# Side-chain replacements in a minibinder against a MarR family transcriptional regulator

The target was a MarR family transcriptional regulator from Bacillota.

Target sequence: MDYRALAENLIGLRALLYRMPAIRKLSALERGTFSALNYLAAHREGVHPKELSEKMGISSARVAALLNHMEREGLAARTTDPGDHRQILVLVTEAGERLNRDRTEEAVDIMARAFEELGPEEAEAFLRINRKLVQYFMRQT

Starting binder sequence: MKYKFSEKEKGLAKKIKEAHENGNSKEMFKNIRKLVKQMKKEGASKDEIEDVLLYLDDTYGFDDDEQFDEIIKNV

Folding the sequences together gives this model.
């Protein structure tokens, strides 16, 4: 078994997949505006901007730009932290929750249709294999 | 994204896309700076430029926070 050749083949296949519009939509959920929105929707009590910077692995300047954009779009709001008046909390709005839900449903629908094409045995194997890879890479950190 | 690119801005956006597809981060950021300069010349607001930069980040995924921060700071 030549694992290097298999890895080269996989890298090539992923490059092709990431050029596809549907896969670009899935990838967008993992970064930028939608990653922040998803995190805020999961923490409706409010999040400090520094927590976003740490969780997303991006600079505070990038977080500030994201938050400015999200407020202009009505997706998030900033308010004073009732537990510490020197800090602000970022809260998702109802419009932000709706957009997060709509984008998540779109992504699930894209993958569900692909799994239907593959069939139940291959779809389940895909999840099983990916779970093993996640576990392997988590042990490396 | 709500911002409507002019024809010159569309040309720069195409170069950014091509640079990304070729894995050429240096060329990609060069054309992002040109796009920001052109948007300023055409009267785009700071907010509009930030929104375009965030759209590009969402679309392509920037790999260099220092270059992004420099660009956004000078908007």
């Amino acid at each position: 078994m030549d694992y290097r050749a298999l890895a080269e083949n996989l890298i090539g296949l992923r490059a092709l997949l990431y050029r596809m519009p549907a896969i670009r939509k899935l990838s967008a959920l993992e970064r930028g505006t939608f990653s922040a929105l998803n995190y805020l929707a999961a923490h409706r009590e409010g999040v400090h901007p520094k927590e976003l910077s740490e969780k997303m692995g991006i600079s505070s300047a990038r977080v500030a730009a994201l938050l400015n954009h999200m407020e202009r779009e009505g997706l998030a709001a900033r308010t004073t932290d009732p537990g510490d008046h020197r800090q602000i909390l970022v809260l998702v709005t109802e419009a932000g929750e709706r957009l997060n839900r709509d984008r998540t449903e779109e992504a699930v629908d894209i993958m569900a249709r692909a799994f239907e094409e593959l069939g139940p045995e291959e779809a389940e194997a895909f999840l099983r294999i990916n779970r093993k890879l996640v576990q392997y890479f988590m042990r490396q950190t | 994204m709500k911002y409507k690119f002019s024809e010159k801005e569309k040309g720069l956006a195409k170069k950014i896309k091509e640079a990304h597809e070729n894995g050429n981060s240096k060329e990609m950021f060069k054309n992002i700076r040109k796009l920001v300069k052109q948007m300023k010349k055409e009267g785009a607001s700071k907010d509009e430029i930030e929104d375009v930069l965030l759209y590009l980040d969402d679309t392509y995924g920037f790999d260099d926070d220092e270059q992004f921060d420099e660009i956004i700071k000078n908007v």

All structures and binding outcomes described here were produced by computation, and none was measured.

## Binder helices 1 and 3 and the loop after helix 3

In the first trial, the Glu21Phe variant was predicted to bind the target better than the starting design. Glu21, in binder helix 1, had only grazed target Arg19. The phenylalanine lay against target Tyr18, Arg19 and Arg24 and formed a backbone-mediated hydrogen bond with Arg19. Next to it, binder His20 gained a hydrogen bond and close contact with Tyr18. An aromatic ring can rest on both a tyrosine and the flat ends or aliphatic stems of arginines, which probably explained the gain. This variant became the running best.

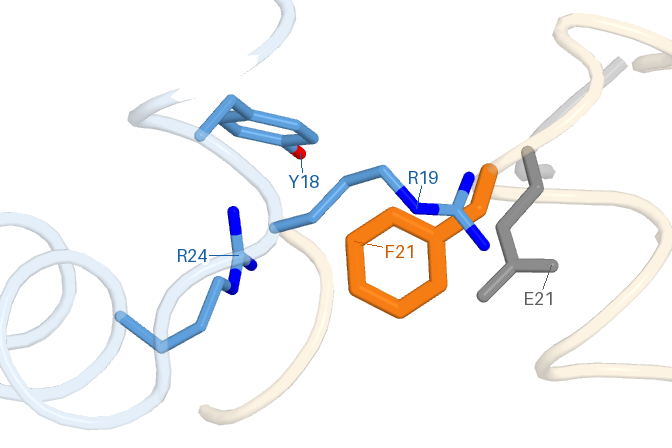
Glu21Phe beside target Tyr18, Arg19 and Arg24, with the old side chain in gray, the new one in orange and target residues in blue. Each close-up shows one of several predicted models, with close polar atoms joined by dashes; the text goes by what most predictions agree on, which may be fewer bonds.

When Leu54Glu was introduced, the modelled complex was weaker than that of the running best. Leu54, in binder helix 3, had rested against target Ala65, Leu66 and His69. Glutamate still reached the latter two and formed a salt bridge with target Arg62, but it left Ala65, and binder His20 and Phe21 lost hold of target Tyr18. The new ion pair apparently did not repay the cost of placing a charge on a largely nonpolar patch. Leu54 was retained.

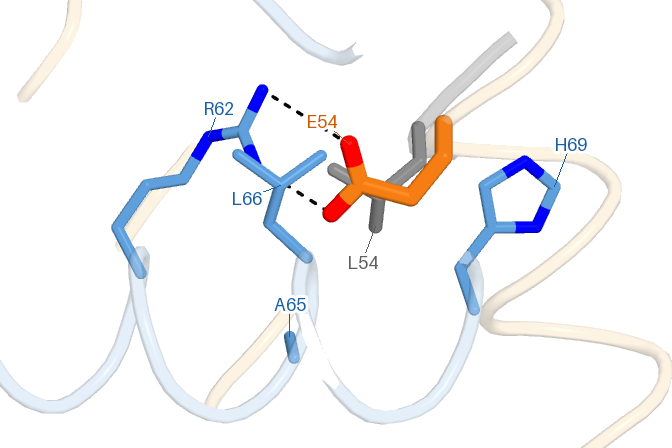
Leu54Glu with target Arg62, Ala65, Leu66 and His69.

With Phe62Tyr on the binder, computed binding rose relative to the running best. In the loop after helix 3, Phe62 had made only marginal contact with target Arg62, whereas the tyrosine settled against it. Closer contact between ring and arginine was a plausible source of the improvement, and no hydrogen bond from the added hydroxyl was seen. The replacement was carried forward alongside Phe21.

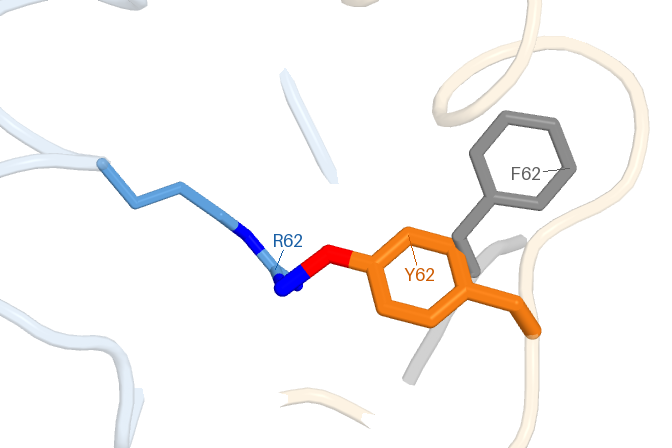
Phe62Tyr with target Arg62.

Predicted binding fell sharply with Tyr60Asp. Tyr60, in binder helix 3, had been linked to target Tyr18 by a hydrogen bond involving the backbone. Aspartate exchanged this for a salt bridge with target Arg24, and the contacts of binder His20 and Phe21 with Tyr18 also disappeared. The large aromatic side chain may have supported this whole corner of the interface in a way that a short acid could not. The running best kept Tyr60.

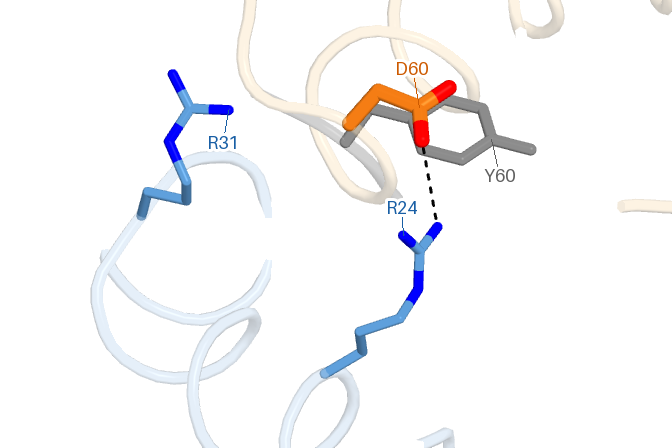
Tyr60Asp with target Arg24 and Arg31.

Leu54Val, within binder helix 3, strongly favored binding in the predictions. Valine touched the same target residues as leucine, namely Ala65, Leu66 and His69, so its own contacts did not account for the effect. The differences lay around it. Binder Glu50 came against target Asn68, binder Asp65 reached target Ile58, and binder Tyr62 gained a backbone-mediated hydrogen bond with target Arg62.

Some contacts were given up, including those of binder Ile72 with target Ala65 and binder Asp57 with target Arg31. The shorter side chain may have let the helix seat itself more favorably while keeping the patch nonpolar. The running best now carried Phe21, Val54 and Tyr62.

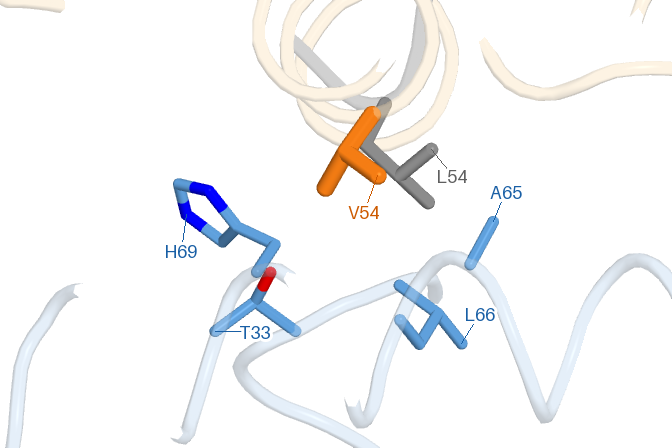
Leu54Val with target Thr33, Ala65, Leu66 and His69.

## The face opposite target residues 61 to 69

Ile72Trp left the binder's predicted hold on the target about as it was. Ile72, in binder helix 4, had scarcely reached target Ala61. Tryptophan spread across target Ala61, Ala64 and Ala65, and binder Asp69 also came into contact with Ala61. Although a large ring could cover these small nonpolar residues, the added contact brought no clear benefit, and the replacement was not adopted.

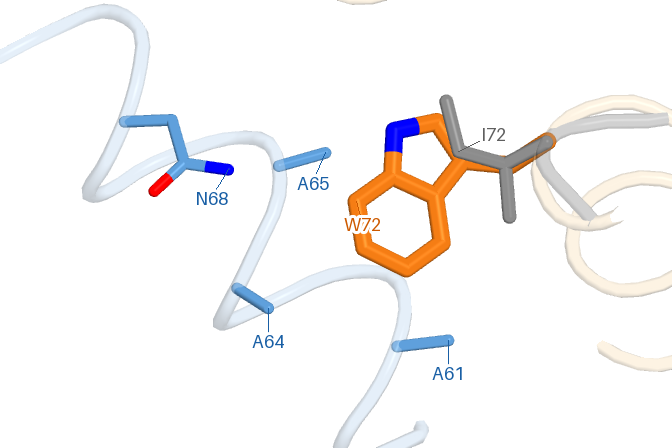
Ile72Trp with target Ala61, Ala64, Ala65 and Asn68.

For the Asp57His variant, binding was predicted to deteriorate. Asp57, in binder helix 3, had formed a salt bridge with target Arg62. Histidine lay against that arginine and hydrogen-bonded to it, and it added a backbone-mediated hydrogen bond with target Arg31. Being mostly uncharged, however, it could not reproduce the ion pair, which probably mattered more than the contacts gained. Asp57 stayed in place.

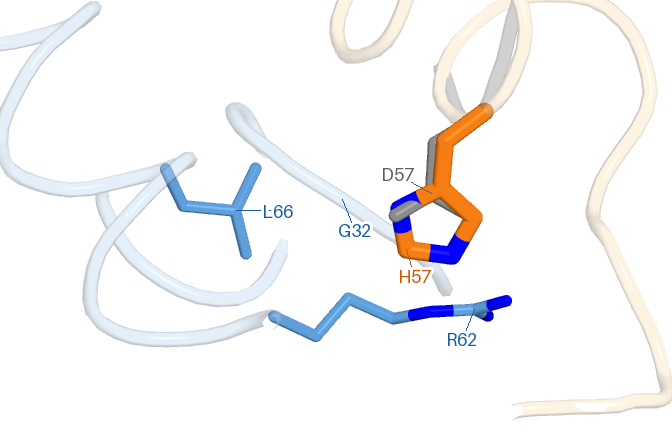
Asp57His with target Gly32, Arg62 and Leu66.

Introducing Val54Gln loosened the computed complex. Glutamine kept contact with target Leu66 and His69 but, like glutamate earlier, lost Ala65. The surrounding contacts that had been given up with valine returned, without rescuing the variant. Because glutamine is neutral, the result suggested that a long polar side chain suited this patch poorly even without a charge. Valine was retained.

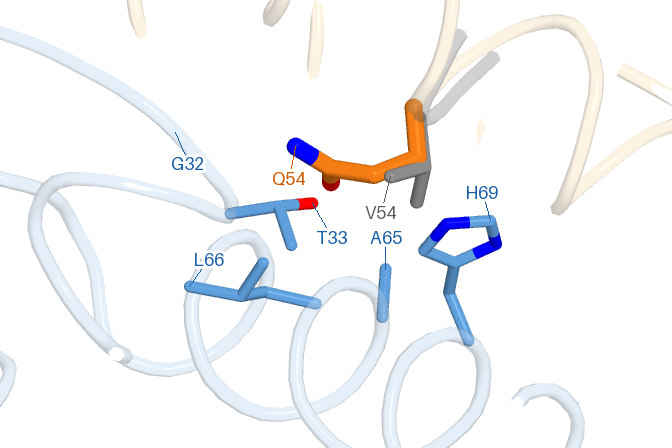
Val54Gln with target Gly32, Thr33, Ala65, Leu66 and His69.

## Helix 3 opposite target Arg24, residues 31 to 34 and Arg72

With Thr59Gln on the binder, predicted binding was level with the running best. Thr59, in helix 3, had formed hydrogen bonds with target Arg24 and Arg31 that involved backbone atoms, and glutamine preserved them. These interactions seemed to depend more on the placement of the chain than on which polar side chain it carried. The running best was unchanged.

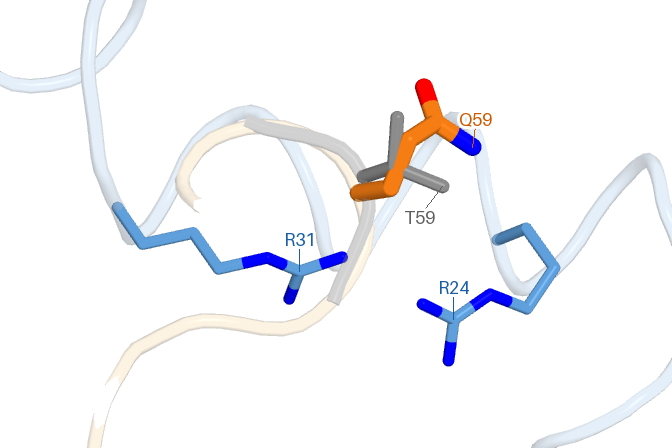
Thr59Gln with target Arg24 and Arg31.

Computed binding also stayed roughly where it was with Asp47Gln. Asp47, toward the start of binder helix 3, had both touched target Arg72 and formed a salt bridge with it. Glutamine kept the contact but not the ion pair. Binder Glu50 and Asp51 also paired with Arg72 in the running best, which may have made this charge dispensable. The replacement was not carried forward.

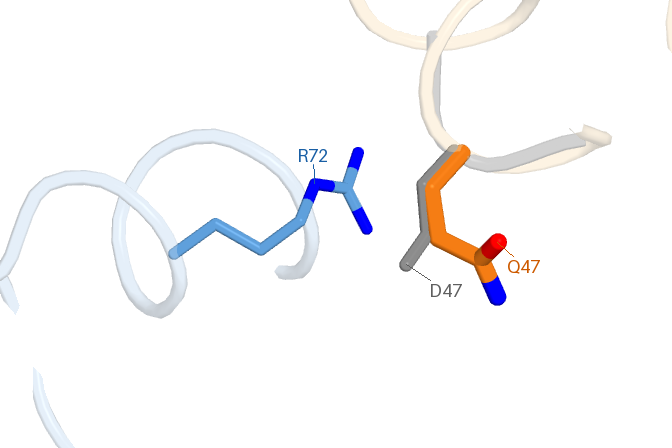
Asp47Gln with target Arg72.

Asp58Lys, in binder helix 3, strongly disfavored modelled binding. Asp58 had sat against target Thr33, hydrogen-bonding to both its side chain and its backbone. Lysine lost these interactions, keeping the backbone-mediated bond with target Arg31 and touching target Phe34 instead. Binder Tyr62 also lost its hydrogen bond with target Arg62, and binder Asp65 drew away from target Ile58. A short carboxylate can accept hydrogen bonds from a hydroxyl and a backbone amide together, and lysine's inability to do so was a likely cause of the drop. Asp58 was kept.

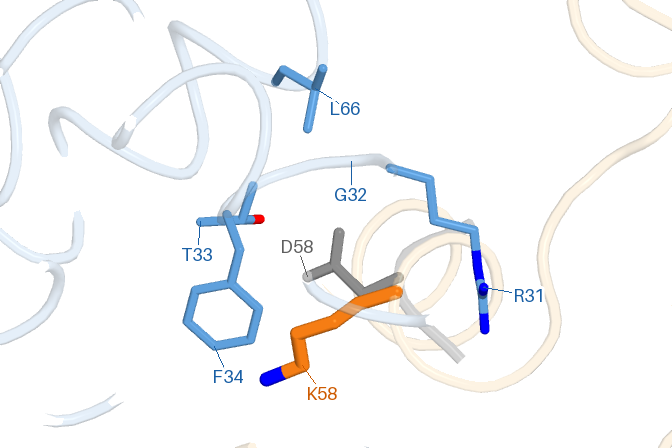
Asp58Lys with target Arg31, Gly32, Thr33, Phe34 and Leu66.

Asp57Glu made the binder neither more nor less adherent to the target, as far as the predictions could distinguish. The longer acid preserved the salt bridge with target Arg62, reached target Gly32 and Leu66, and gained a backbone-mediated hydrogen bond with target Arg31, while binder Tyr62 lost its hydrogen bond with Arg62. Taken with the histidine result, this suggested that charge mattered more than length at position 57. The running best retained aspartate.

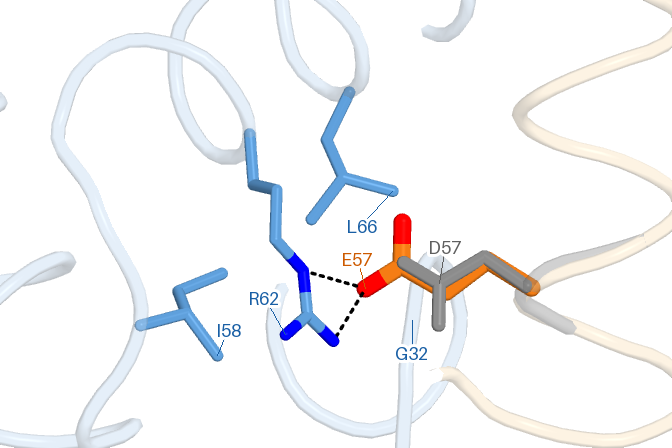
Asp57Glu with target Gly32, Ile58, Arg62 and Leu66.

For the Asp58Ile variant, binding was predicted to deteriorate markedly. Isoleucine lay against target Thr33 and Phe34 and kept the backbone-mediated bond with Arg31, but it made no hydrogen bonds with Thr33. Elsewhere, binder His20 lost target Tyr18, and binder Thr59 lost its bond with target Arg24. A nonpolar residue thus fared much as a positive one had, which pointed to the lost Thr33 hydrogen bonds as the shared cause. The variant was discarded.

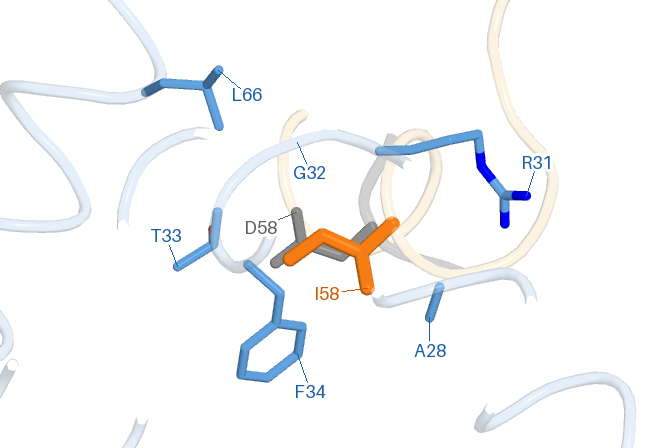
Asp58Ile with target Ala28, Arg31, Gly32, Thr33, Phe34 and Leu66.

## Around target Arg62 and His69

When Tyr62Ile was introduced into the binder loop, the complex was predicted to be about as tight as before. Isoleucine kept the backbone-mediated hydrogen bond with target Arg62 but did not lie against it as the ring had. Helix 4 contacts were redistributed: binder Ile72 met target Arg62 and Ala65, while binder Phe68 left Ala65 and binder Asp65 left target Ile58. These shifts may have offset the missing ring, so tyrosine did not appear essential once Val54 was present. It nevertheless remained in the running best.

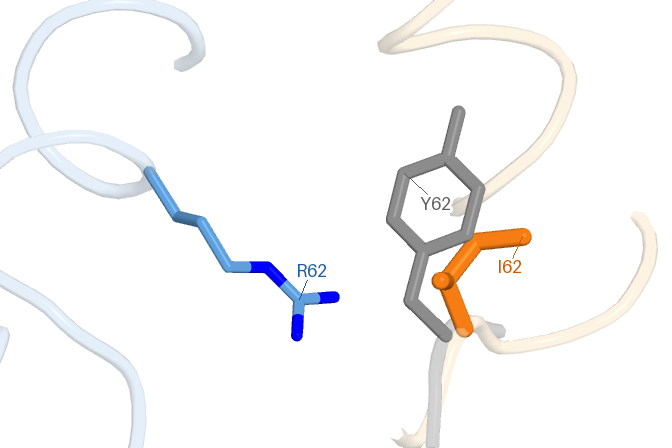
Tyr62Ile with target Arg62.

With Asp57Ser on the binder, computed binding was down against the running best. Serine reduced the salt bridge with target Arg62 to a hydrogen bond. Helix 4 also lost contacts, between binder Asp65 and target Ile58 and Ser59, and between binder Phe68 and target Ala65. Both neutral residues tried at position 57 had lowered predicted binding while glutamate had not, consistent with a need for negative charge. The replacement was set aside.

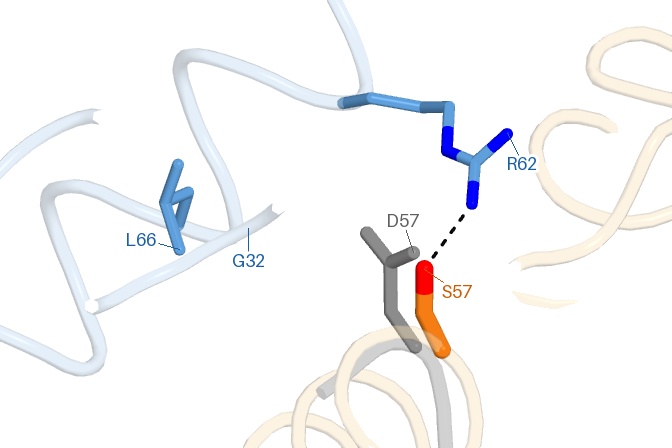
Asp57Ser with target Gly32, Arg62 and Leu66.

Predicted binding dropped steeply with Asp51Leu. Asp51, in binder helix 3, had hydrogen-bonded to target His69 and formed a salt bridge with target Arg72, although it also lay near the like charge of target Glu73. Leucine only brushed His69 and Arg72, and the distant contacts of binder His20 and Phe21 with target Tyr18 were lost. The polar interactions apparently outweighed any relief from repulsion, and Asp51 was retained.

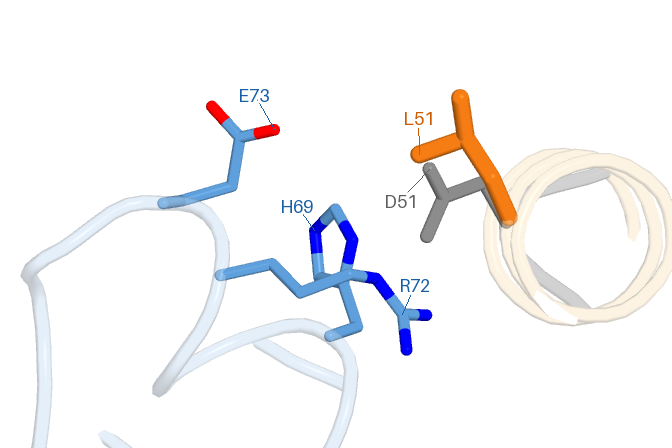
Asp51Leu with target His69, Arg72 and Glu73.

## What the predictions favored at this interface

The best design overall combined Glu21Phe, Leu54Val and Phe62Tyr. It was predicted to bind far better than the starting design, and its interface was modelled with confidence.

Final binder sequence: MKYKFSEKEKGLAKKIKEAHFNGNSKEMFKNIRKLVKQMKKEGASKDEIEDVLVYLDDTYGYDDDEQFDEIIKNV

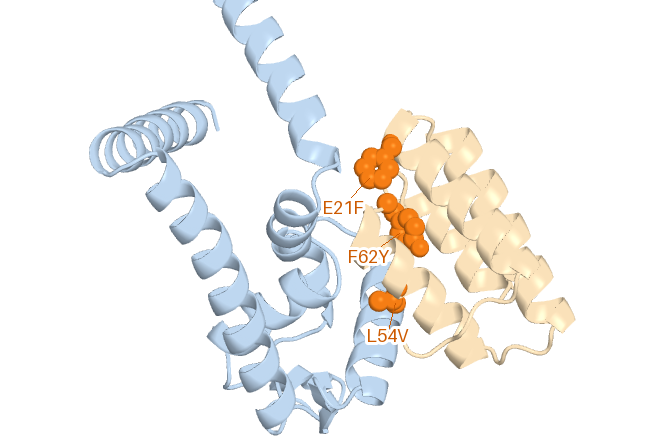
The final complex, with the target in pale blue, the binder in pale orange and the side chains that differ from the start as orange spheres.

The predictions favored a binder whose helix 3 presented a compact nonpolar residue among precisely placed acids. Valine at position 54 best suited target Ala65, Leu66 and His69. Around it, the preferred residues were Asp51 for target His69 and Arg72, either acid at position 57 for target Arg62, and Asp58 for hydrogen bonding to target Thr33.

Aromatic residues were favored near target Tyr18, with Phe21 covering it and the adjacent arginines and Tyr60 apparently supporting that corner. At binder position 62, tyrosine was preferred to phenylalanine, although isoleucine served about equally well later. Glutamine at binder position 47 or 59 and tryptophan at 72 were tolerated without clear gain.

The changes to avoid, by these predictions, were long polar side chains at position 54, loss of the acid at 51, 57 or 58, and a short acid in place of Tyr60. Although the target surface was rich in arginine, new salt bridges did not compensate for displacing a suitable nonpolar or aromatic residue.